The binder covers one face of a helix in Rof, a transcriptional antiterminator from the Bacteroidota/Chlorobiota group, together with parts of the neighbouring strands. This surface mixes acidic and basic side chains with a small hydrophobic patch.

The target sequence is: MTDYTPIACDFHDRLESWAVRREAVEVLWRAPEAEHAARTTIEDVFAKDGADWVRLGTGETVRADALVSVGGVPLAKAC

The starting design is a 76-residue minibinder: RELLRKAYRAFRNMLQNPGSEDAAEEFILILAEVVRASPAAARRFRGFVQMVLDNSEEHRRVHARYADRIERVFNQ

Folding the sequences together gives this model.
């Protein structure tokens, strides 16, 4: 079971803003340790099991704390 | 918490469907619930709305159609 670190409210809101625009942006993430990149829309942002998740236009669902950067903005964590 | 996520989704739906009065009405109803349930969550959400509007003239135009009602809900 992997520890989850909550993302900052500001970063969450930026993800929601990209979802509103439905604009393809560059998304970088690590899962589990491999780095992944895609230029994709953000289709949904949702909470599940005490964590935030992002559904990408690629069909992939990424736990928010596994993000490296979105749209050139690096991940910001709450602590 | 689930209620706040509903508000994010409903706001997104309103902006992405600018011709839908139903989408706007759904958002306004959900927002009223958020304000009643948690003034702190409503303040955070208001900040988010402002950020979206500050960064997009198109979204500002869509929001403007309902701004009076939305402001009344935030201020209650």
């Amino acid at each position: 079971m992997t520890d989850y670190t909550p993302i900052a409210c500001d970063f969450h809101d930026r993800l929601e803003s990209w979802a509103v625009r439905r604009e393809a942006v560059e998304v970088l993430w690590r899962a589990p340790e491999a780095e992944h990149a895609a230029r994709t829309t953000i289709e949904d942002v949702f909470a599940k099991d005490g964590a935030d998740w992002v559904r990408l236009g690629t069909g992939e669902t990424v736990r928010a704390d596994a993000l490296v950067s979105v749209g050139g903005v690096p991940l910001a964590k709450a602590c | 918490r689930e209620l706040l996520r509903k508000a994010y989704r409903a706001f997104r739906n309103m902006l992405q469907n600018p011709g839908s009065e139903d989408a706007a009405e759904e958002f306004i109803l959900i927002l009223a619930e958020v304000v009643r349930a948690s003034p702190a969550a409503a303040r955070r959400f208001r900040g988010f709305v402002q950020m979206v509007l500050d960064n997009s003239e198109e979204h500002r135009r869509v929001h403007a159609r309902y701004a009076d009602r939305i402001e009344r809900v935030f201020n209650q």

Binder helices 1 and 3 lie against the target helix between Cys9 and Arg21, and helix 4 meets its C-terminal end. Helix 1 also reaches the target strands at Asp44 and Asp52. Each mutant is made from, and compared with, the best design so far, called the working design. All structures and effects on binding come from computation, and none has been measured.

## Mutant 1: H59Y

H59Y leaves predicted binding about where it is. In binder helix 4, His59 rests against target Val20 and Arg21. Tyrosine keeps both contacts and adds a hydrogen bond to the Val20 backbone, which may do little more than replace a bond to water. The substitution is not kept.

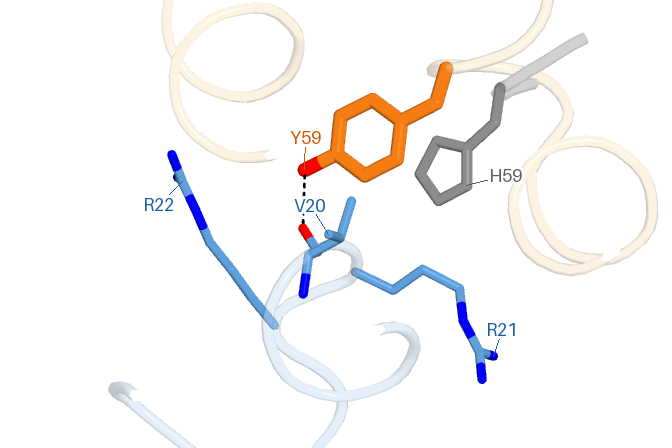
H59Y is shown with the old side chain in gray, the new one in orange, and target Val20, Arg21 and Arg22 in blue. Only one of the repeated predictions is pictured each time, with dashes for its possible hydrogen bonds; the discussion ignores those that don't recur across predictions.

## Mutant 2: L15I

For L15I, the computed verdict is neutral. Either isomer at this helix 1 position touches target Val20, and in the mutant binder Phe11 reaches that valine too. The extra contact brings no clear advantage, so the starting sequence remains the working design.

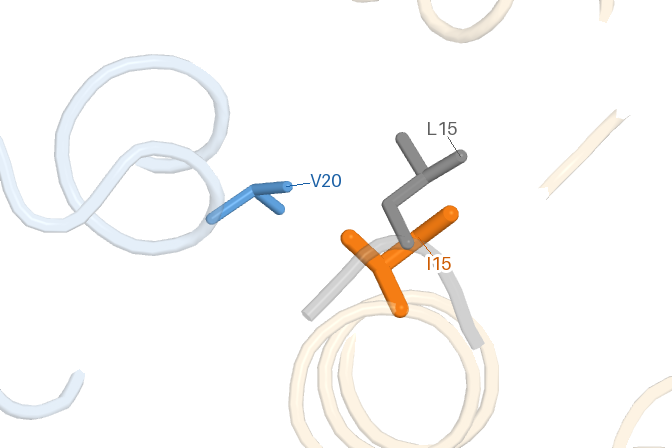
L15I is shown beside target Val20.

## Mutant 3: R44W

Grafting R44W onto the working design is predicted to loosen its grip greatly. Binder Arg44, in helix 3, lies against target Cys9, hydrogen-bonds to His12 and forms a salt bridge with Asp13. The mutant cannot be placed reliably on the target, plausibly because a bulky, neutral indole cannot reproduce this polar network. Arg44 stays.

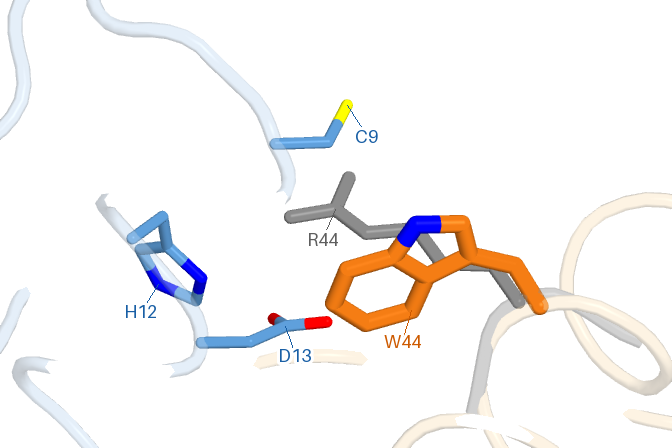
R44W is laid onto the earlier design's pose, near target Cys9, His12 and Asp13.

## Mutant 4: E2R+Y8F+H59I

Versus the working design, E2R+Y8F+H59I is predicted to be the stronger binder. Binder position 2 has no stable target contact before or after. Phe8, in helix 1, keeps the tyrosine's packing against target His12, Asp13 and Glu16 but gives up its hydrogen bond to Asp13, while Ile59 takes over the contacts with target Val20 and Arg21.

Elsewhere, binder Phe11 meets target Val20, binder Met51 meets target Arg14, and binder Gln16 loses its hydrogen bond to the target's Ala19 backbone. No single substitution can be credited with the gain, and all three enter the working design.

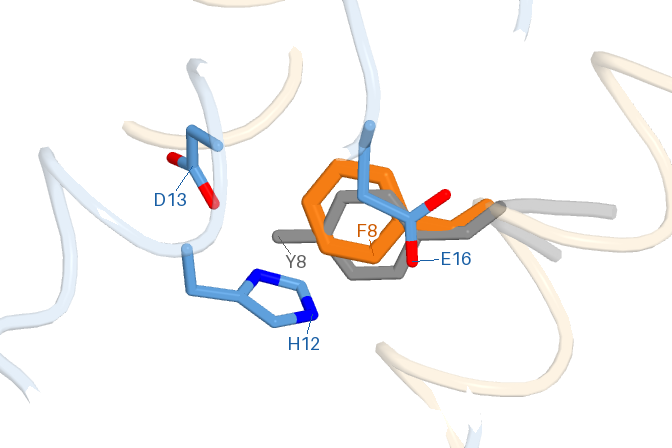
Y8F is shown with target His12, Asp13 and Glu16.

## Mutant 5: R44I

R44I is informative because it severely impairs predicted binding. Isoleucine has neither the reach nor the charge with which arginine engages target Cys9, His12 and Asp13, and no dependable bound arrangement emerges. As with tryptophan, the loss of polar contacts is the likely cause, and the substitution is dropped.

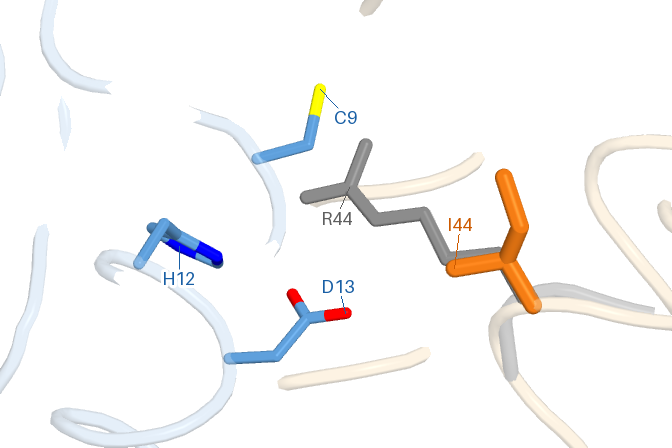
R44I is overlaid on the earlier design's pose, beside target Cys9, His12 and Asp13.

## Mutant 6: F8S

The computed verdict on F8S is a large loss. The ring of binder Phe8 spans target His12, Asp13 and Glu16, a stretch that serine is presumably too small to cover. The mutant's position on the target is uncertain, and Phe8 is retained.

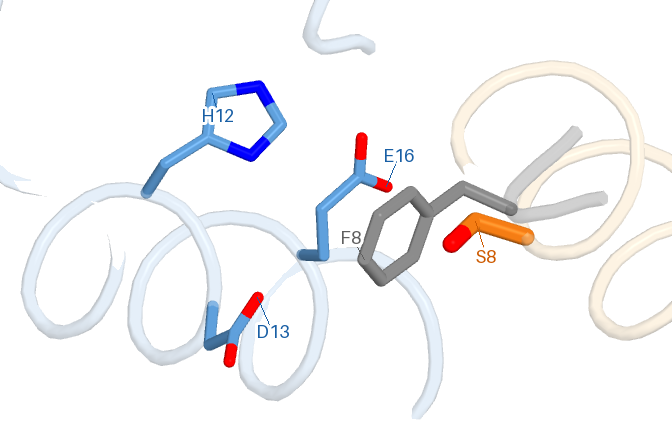
F8S is shown against target His12, Asp13 and Glu16.

## Mutant 7: F48K

Introducing F48K is expected to weaken the hold on the target sharply. Binder Phe48, in helix 3, lies across target Asp13, Glu16 and Ser17. Lysine might seem suited to these acidic neighbours, yet it yields no trustworthy model of the complex. This suggests that a broad packing surface matters more here than complementary charge, and Phe48 stays.

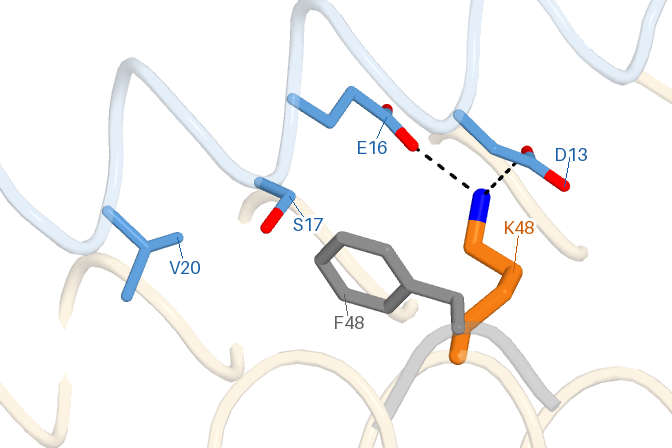
F48K is shown with target Asp13, Glu16, Ser17 and Val20.

## Mutant 8: L15I

Against the present working design, the L15I mutant is predicted to bind more strongly. Binder Leu15 now only grazes target Val20, whereas isoleucine packs against it, and binder Val52 gains contact with the same valine. The substitution is neutral in the starting sequence, so its value appears to depend on the background set by E2R+Y8F+H59I. Ile15 is carried forward.

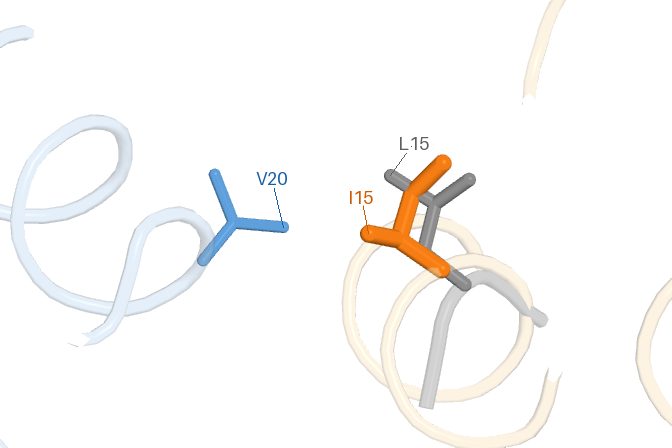
L15I is shown next to target Val20.

## Mutant 9: F48L

F48L merits attention because it greatly impairs modelled binding. Leucine preserves hydrophobicity, but the binder no longer finds a well-defined placement. Covering target Asp13, Glu16 and Ser17 seems to require the size or flatness of the ring, which the working design keeps.

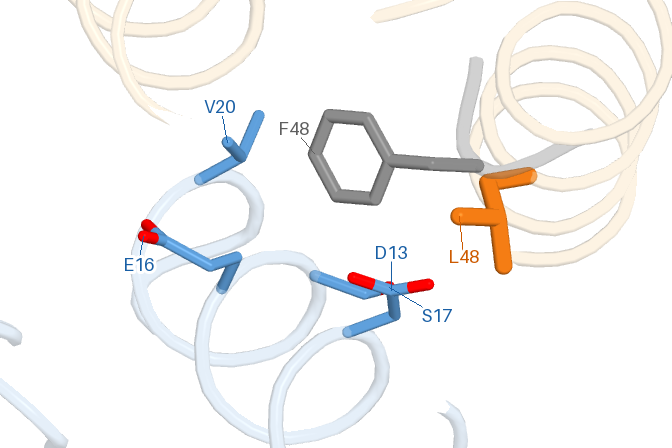
F48L is shown near target Asp13, Glu16, Ser17 and Val20.

## Mutant 10: R9K

For R9K, the prediction is neutral. Lysine at this helix 1 position preserves the salt bridge to target Asp44 and adds a hydrogen bond to the backbone of target Val45. Either cation apparently serves the acidic strand, and Arg9 is left in place.

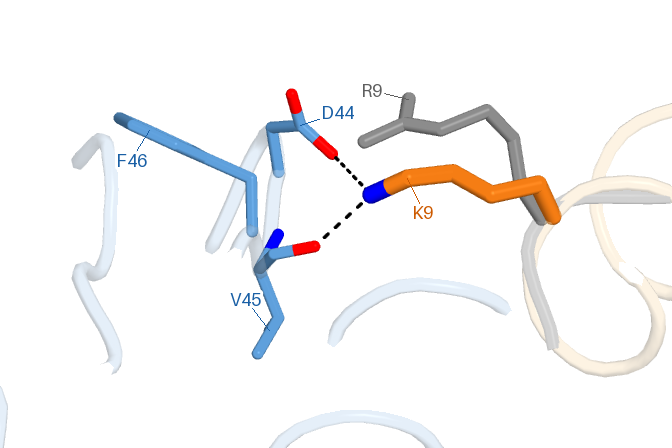
R9K is shown with target Asp44, Val45 and Phe46.

## Mutant 11: F8Y

Grafting F8Y onto the working design leaves its predicted grip essentially unchanged. The ring contacts persist, the hydroxyl again bonds to target Asp13, and binder Gln16 bonds to the target's Val20 backbone. Binder Arg44, Met51 and Val52, however, lose packing against target Asp13, Ser17 and Val20, respectively. These changes may offset one another, and Phe8 remains.

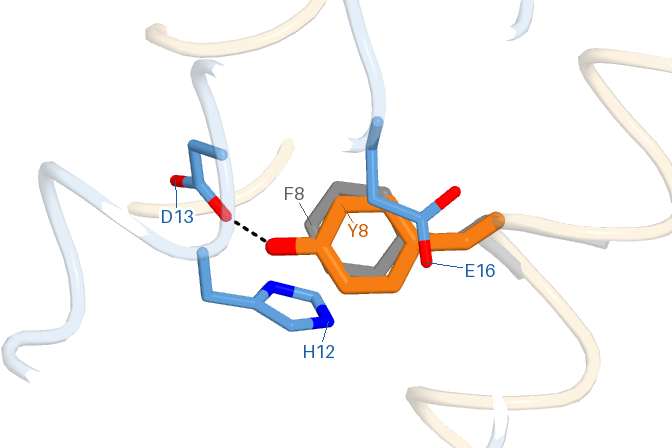
F8Y is shown beside target His12, Asp13 and Glu16.

## Mutant 12: R5K

Compared with the working design, the R5K mutant is expected to bind about equally well. From binder helix 1, both side chains touch target Ala47 and form a salt bridge with Asp52, so a long, positively charged residue seems sufficient. Arg5 is kept.

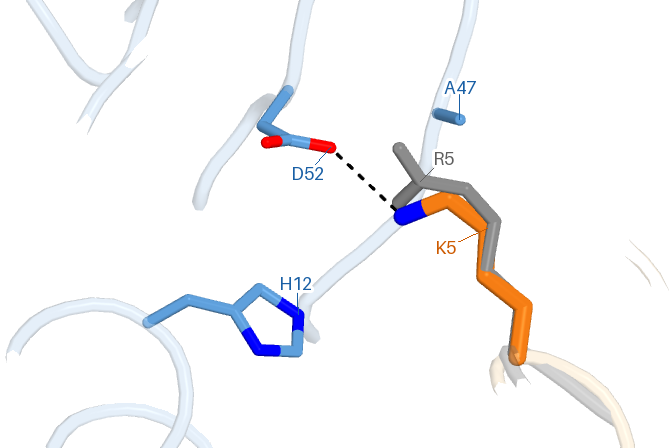
R5K is shown with target His12, Ala47 and Asp52.

## Mutant 13: Q16W

Q16W is of interest because it hardly moves predicted binding. Binder Gln16, in helix 1, hydrogen-bonds to the backbone of target Ala19 and leans on Arg22. Tryptophan keeps the Arg22 contact, bonds to the target's Val20 backbone instead and also packs against that valine. The added bulk fits without evident benefit and is not adopted.

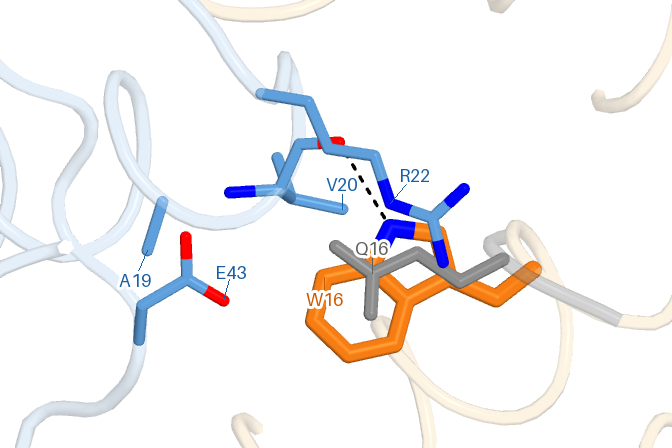
Q16W is shown among target Ala19, Val20, Arg22 and Glu43.

## Mutant 14: F48N

The modelled verdict on F48N is a heavy loss. Asparagine could in principle hydrogen-bond to target Asp13, Glu16 or Ser17, but the mutant has no reliable bound structure. Like lysine and leucine, it lacks the aromatic face that probably suits this site, and it is set aside.

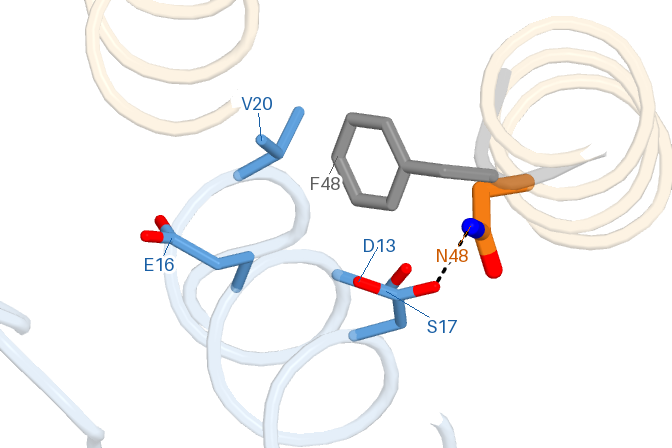
F48N is shown beside target Asp13, Glu16, Ser17 and Val20.

## Mutant 15: Q16R+F48L+M51L

Adding Q16R+F48L+M51L is predicted to loosen the grip drastically. Besides altering binder Gln16 and Phe48, it replaces Met51 in helix 3, which lies along target Asp13, Arg14 and Ser17. The complex is too uncertain for new contacts to be assigned. F48L alone causes a large loss and could explain this one, leaving the other two effects unresolved. None is carried forward.

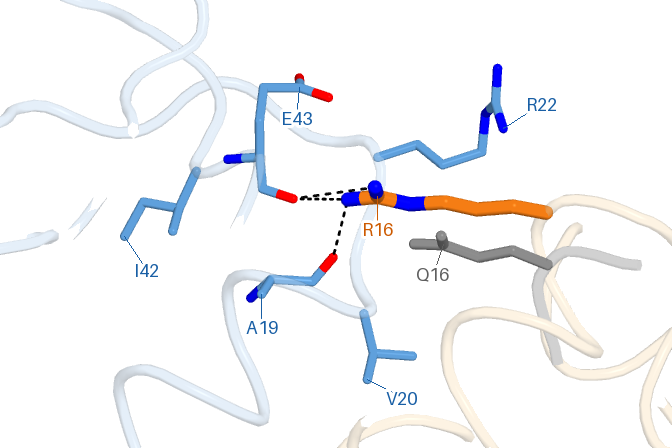
Q16R is shown with target Ala19, Val20, Arg22, Ile42 and Glu43.

## Mutant 16: R44W

Versus the current working design, the R44W mutant is predicted to be much the weaker binder. It removes the arginine that engages target Cys9, His12 and Asp13, and again no convincing placement results. Gains elsewhere apparently cannot compensate, so Arg44 is retained.

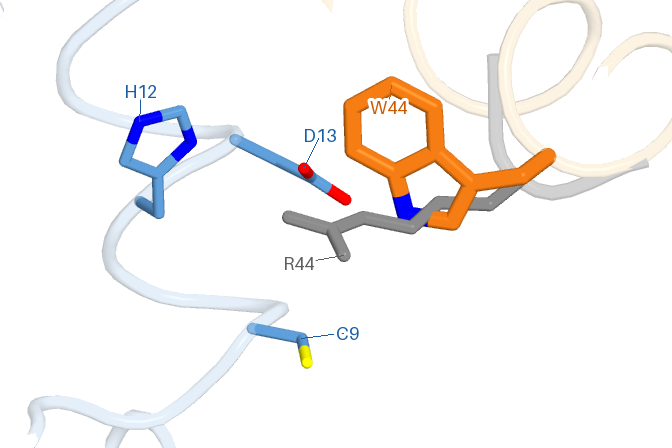
R44W is shown near target Cys9, His12 and Asp13.

## Mutant 17: F8K

F8K is instructive because it severely impairs computed binding. Lysine hydrogen-bonds to target His12, forms a salt bridge with Asp13 and still touches Glu16, but the ring's packing against the first two is gone.

Binder Arg44 also rearranges, exchanging its hydrogen bond to target His12 and its packing against Asp13 for a bond to the Cys9 backbone and a salt bridge with Asp10. Binder Arg5 shifts its packing from target Ala47 to His12. The new polar contacts seem a poor replacement for the ring, and Phe8 stays.

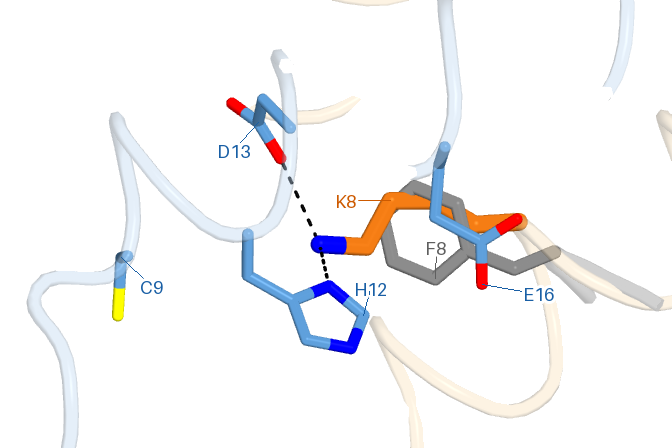
F8K is shown with target Cys9, His12, Asp13 and Glu16.

## Mutant 18: F8L

For F8L, the predicted verdict is a large loss. Leucine touches target Glu16 but no longer reaches His12 or Asp13. Binder Arg44 loses its hydrogen bond to target His12 and its packing against Asp13, and binder Met51 parts from target Ser17. The ring may therefore support neighbouring contacts as well as its own, and it is kept.

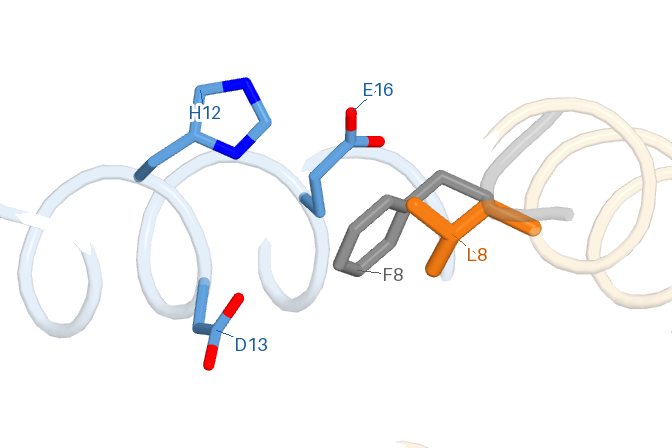
F8L is shown against target His12, Asp13 and Glu16.

## Mutant 19: R1S

Grafting R1S onto the working design improves its predicted grip. Neither arginine nor serine at the binder's N-terminus makes a lasting contact with the target, so the contacts do not explain the gain. Ser1 is carried forward.

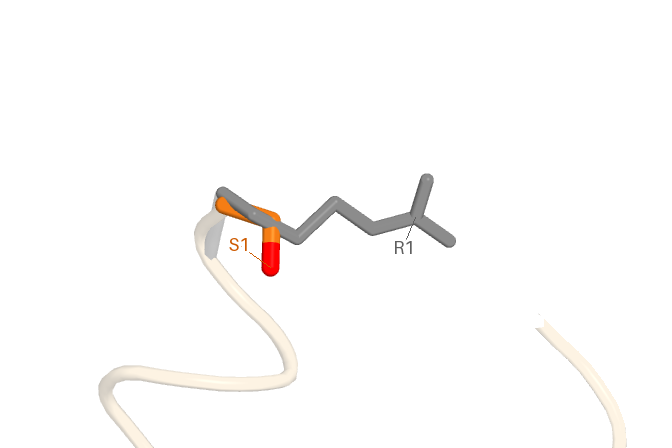
R1S is shown with no target residue close enough to be drawn.

## What the target favors

The best design overall carries R1S+E2R+Y8F+L15I+H59I and is predicted to bind far better than the starting design.

Its sequence is: SRLLRKAFRAFRNMIQNPGSEDAAEEFILILAEVVRASPAAARRFRGFVQMVLDNSEEIRRVHARYADRIERVFNQ

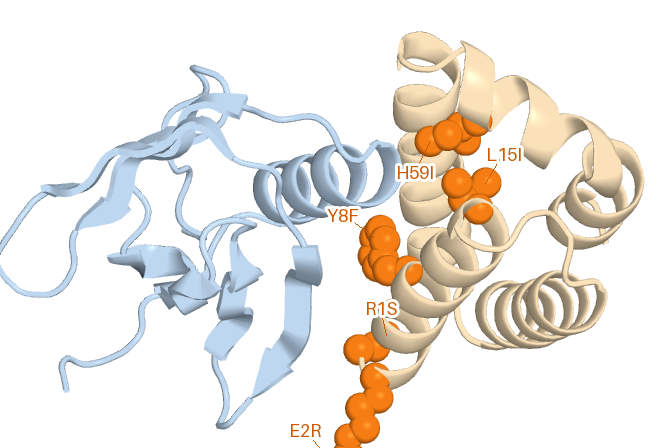
The whole final complex is shown with the target in pale blue, the binder in pale orange, and the side chains that differ from the start as orange spheres.

The predictions favor an interface carried by binder positions 8, 44 and 48, which converge on target Asp13. Position 8 calls for an aromatic ring across target His12, Asp13 and Glu16, with phenylalanine and tyrosine about equal. Position 48 favors phenylalanine across target Asp13, Glu16 and Ser17, and position 44 favors arginine, which bonds to target His12 and Asp13.

Around this core, the best model surrounds target Val20 with the hydrophobic binder residues Phe11, Ile15, Val52 and Ile59, although the advantage of Ile15 depends on context. Binder positions 5 and 9 pair with target Asp52 and Asp44, respectively, and accept either arginine or lysine. Binder Arg12 bridges target Glu16 and Asp44 but is untested, while position 16 tolerates tryptophan as well as glutamine.

The predictions argue against replacing either core ring with leucine, lysine or a small polar residue, and against a hydrophobic residue at binder position 44. Although the centre of this surface is acidic, it appears to reward aromatic packing, and an added hydrogen bond or salt bridge does not by itself imply stronger predicted binding.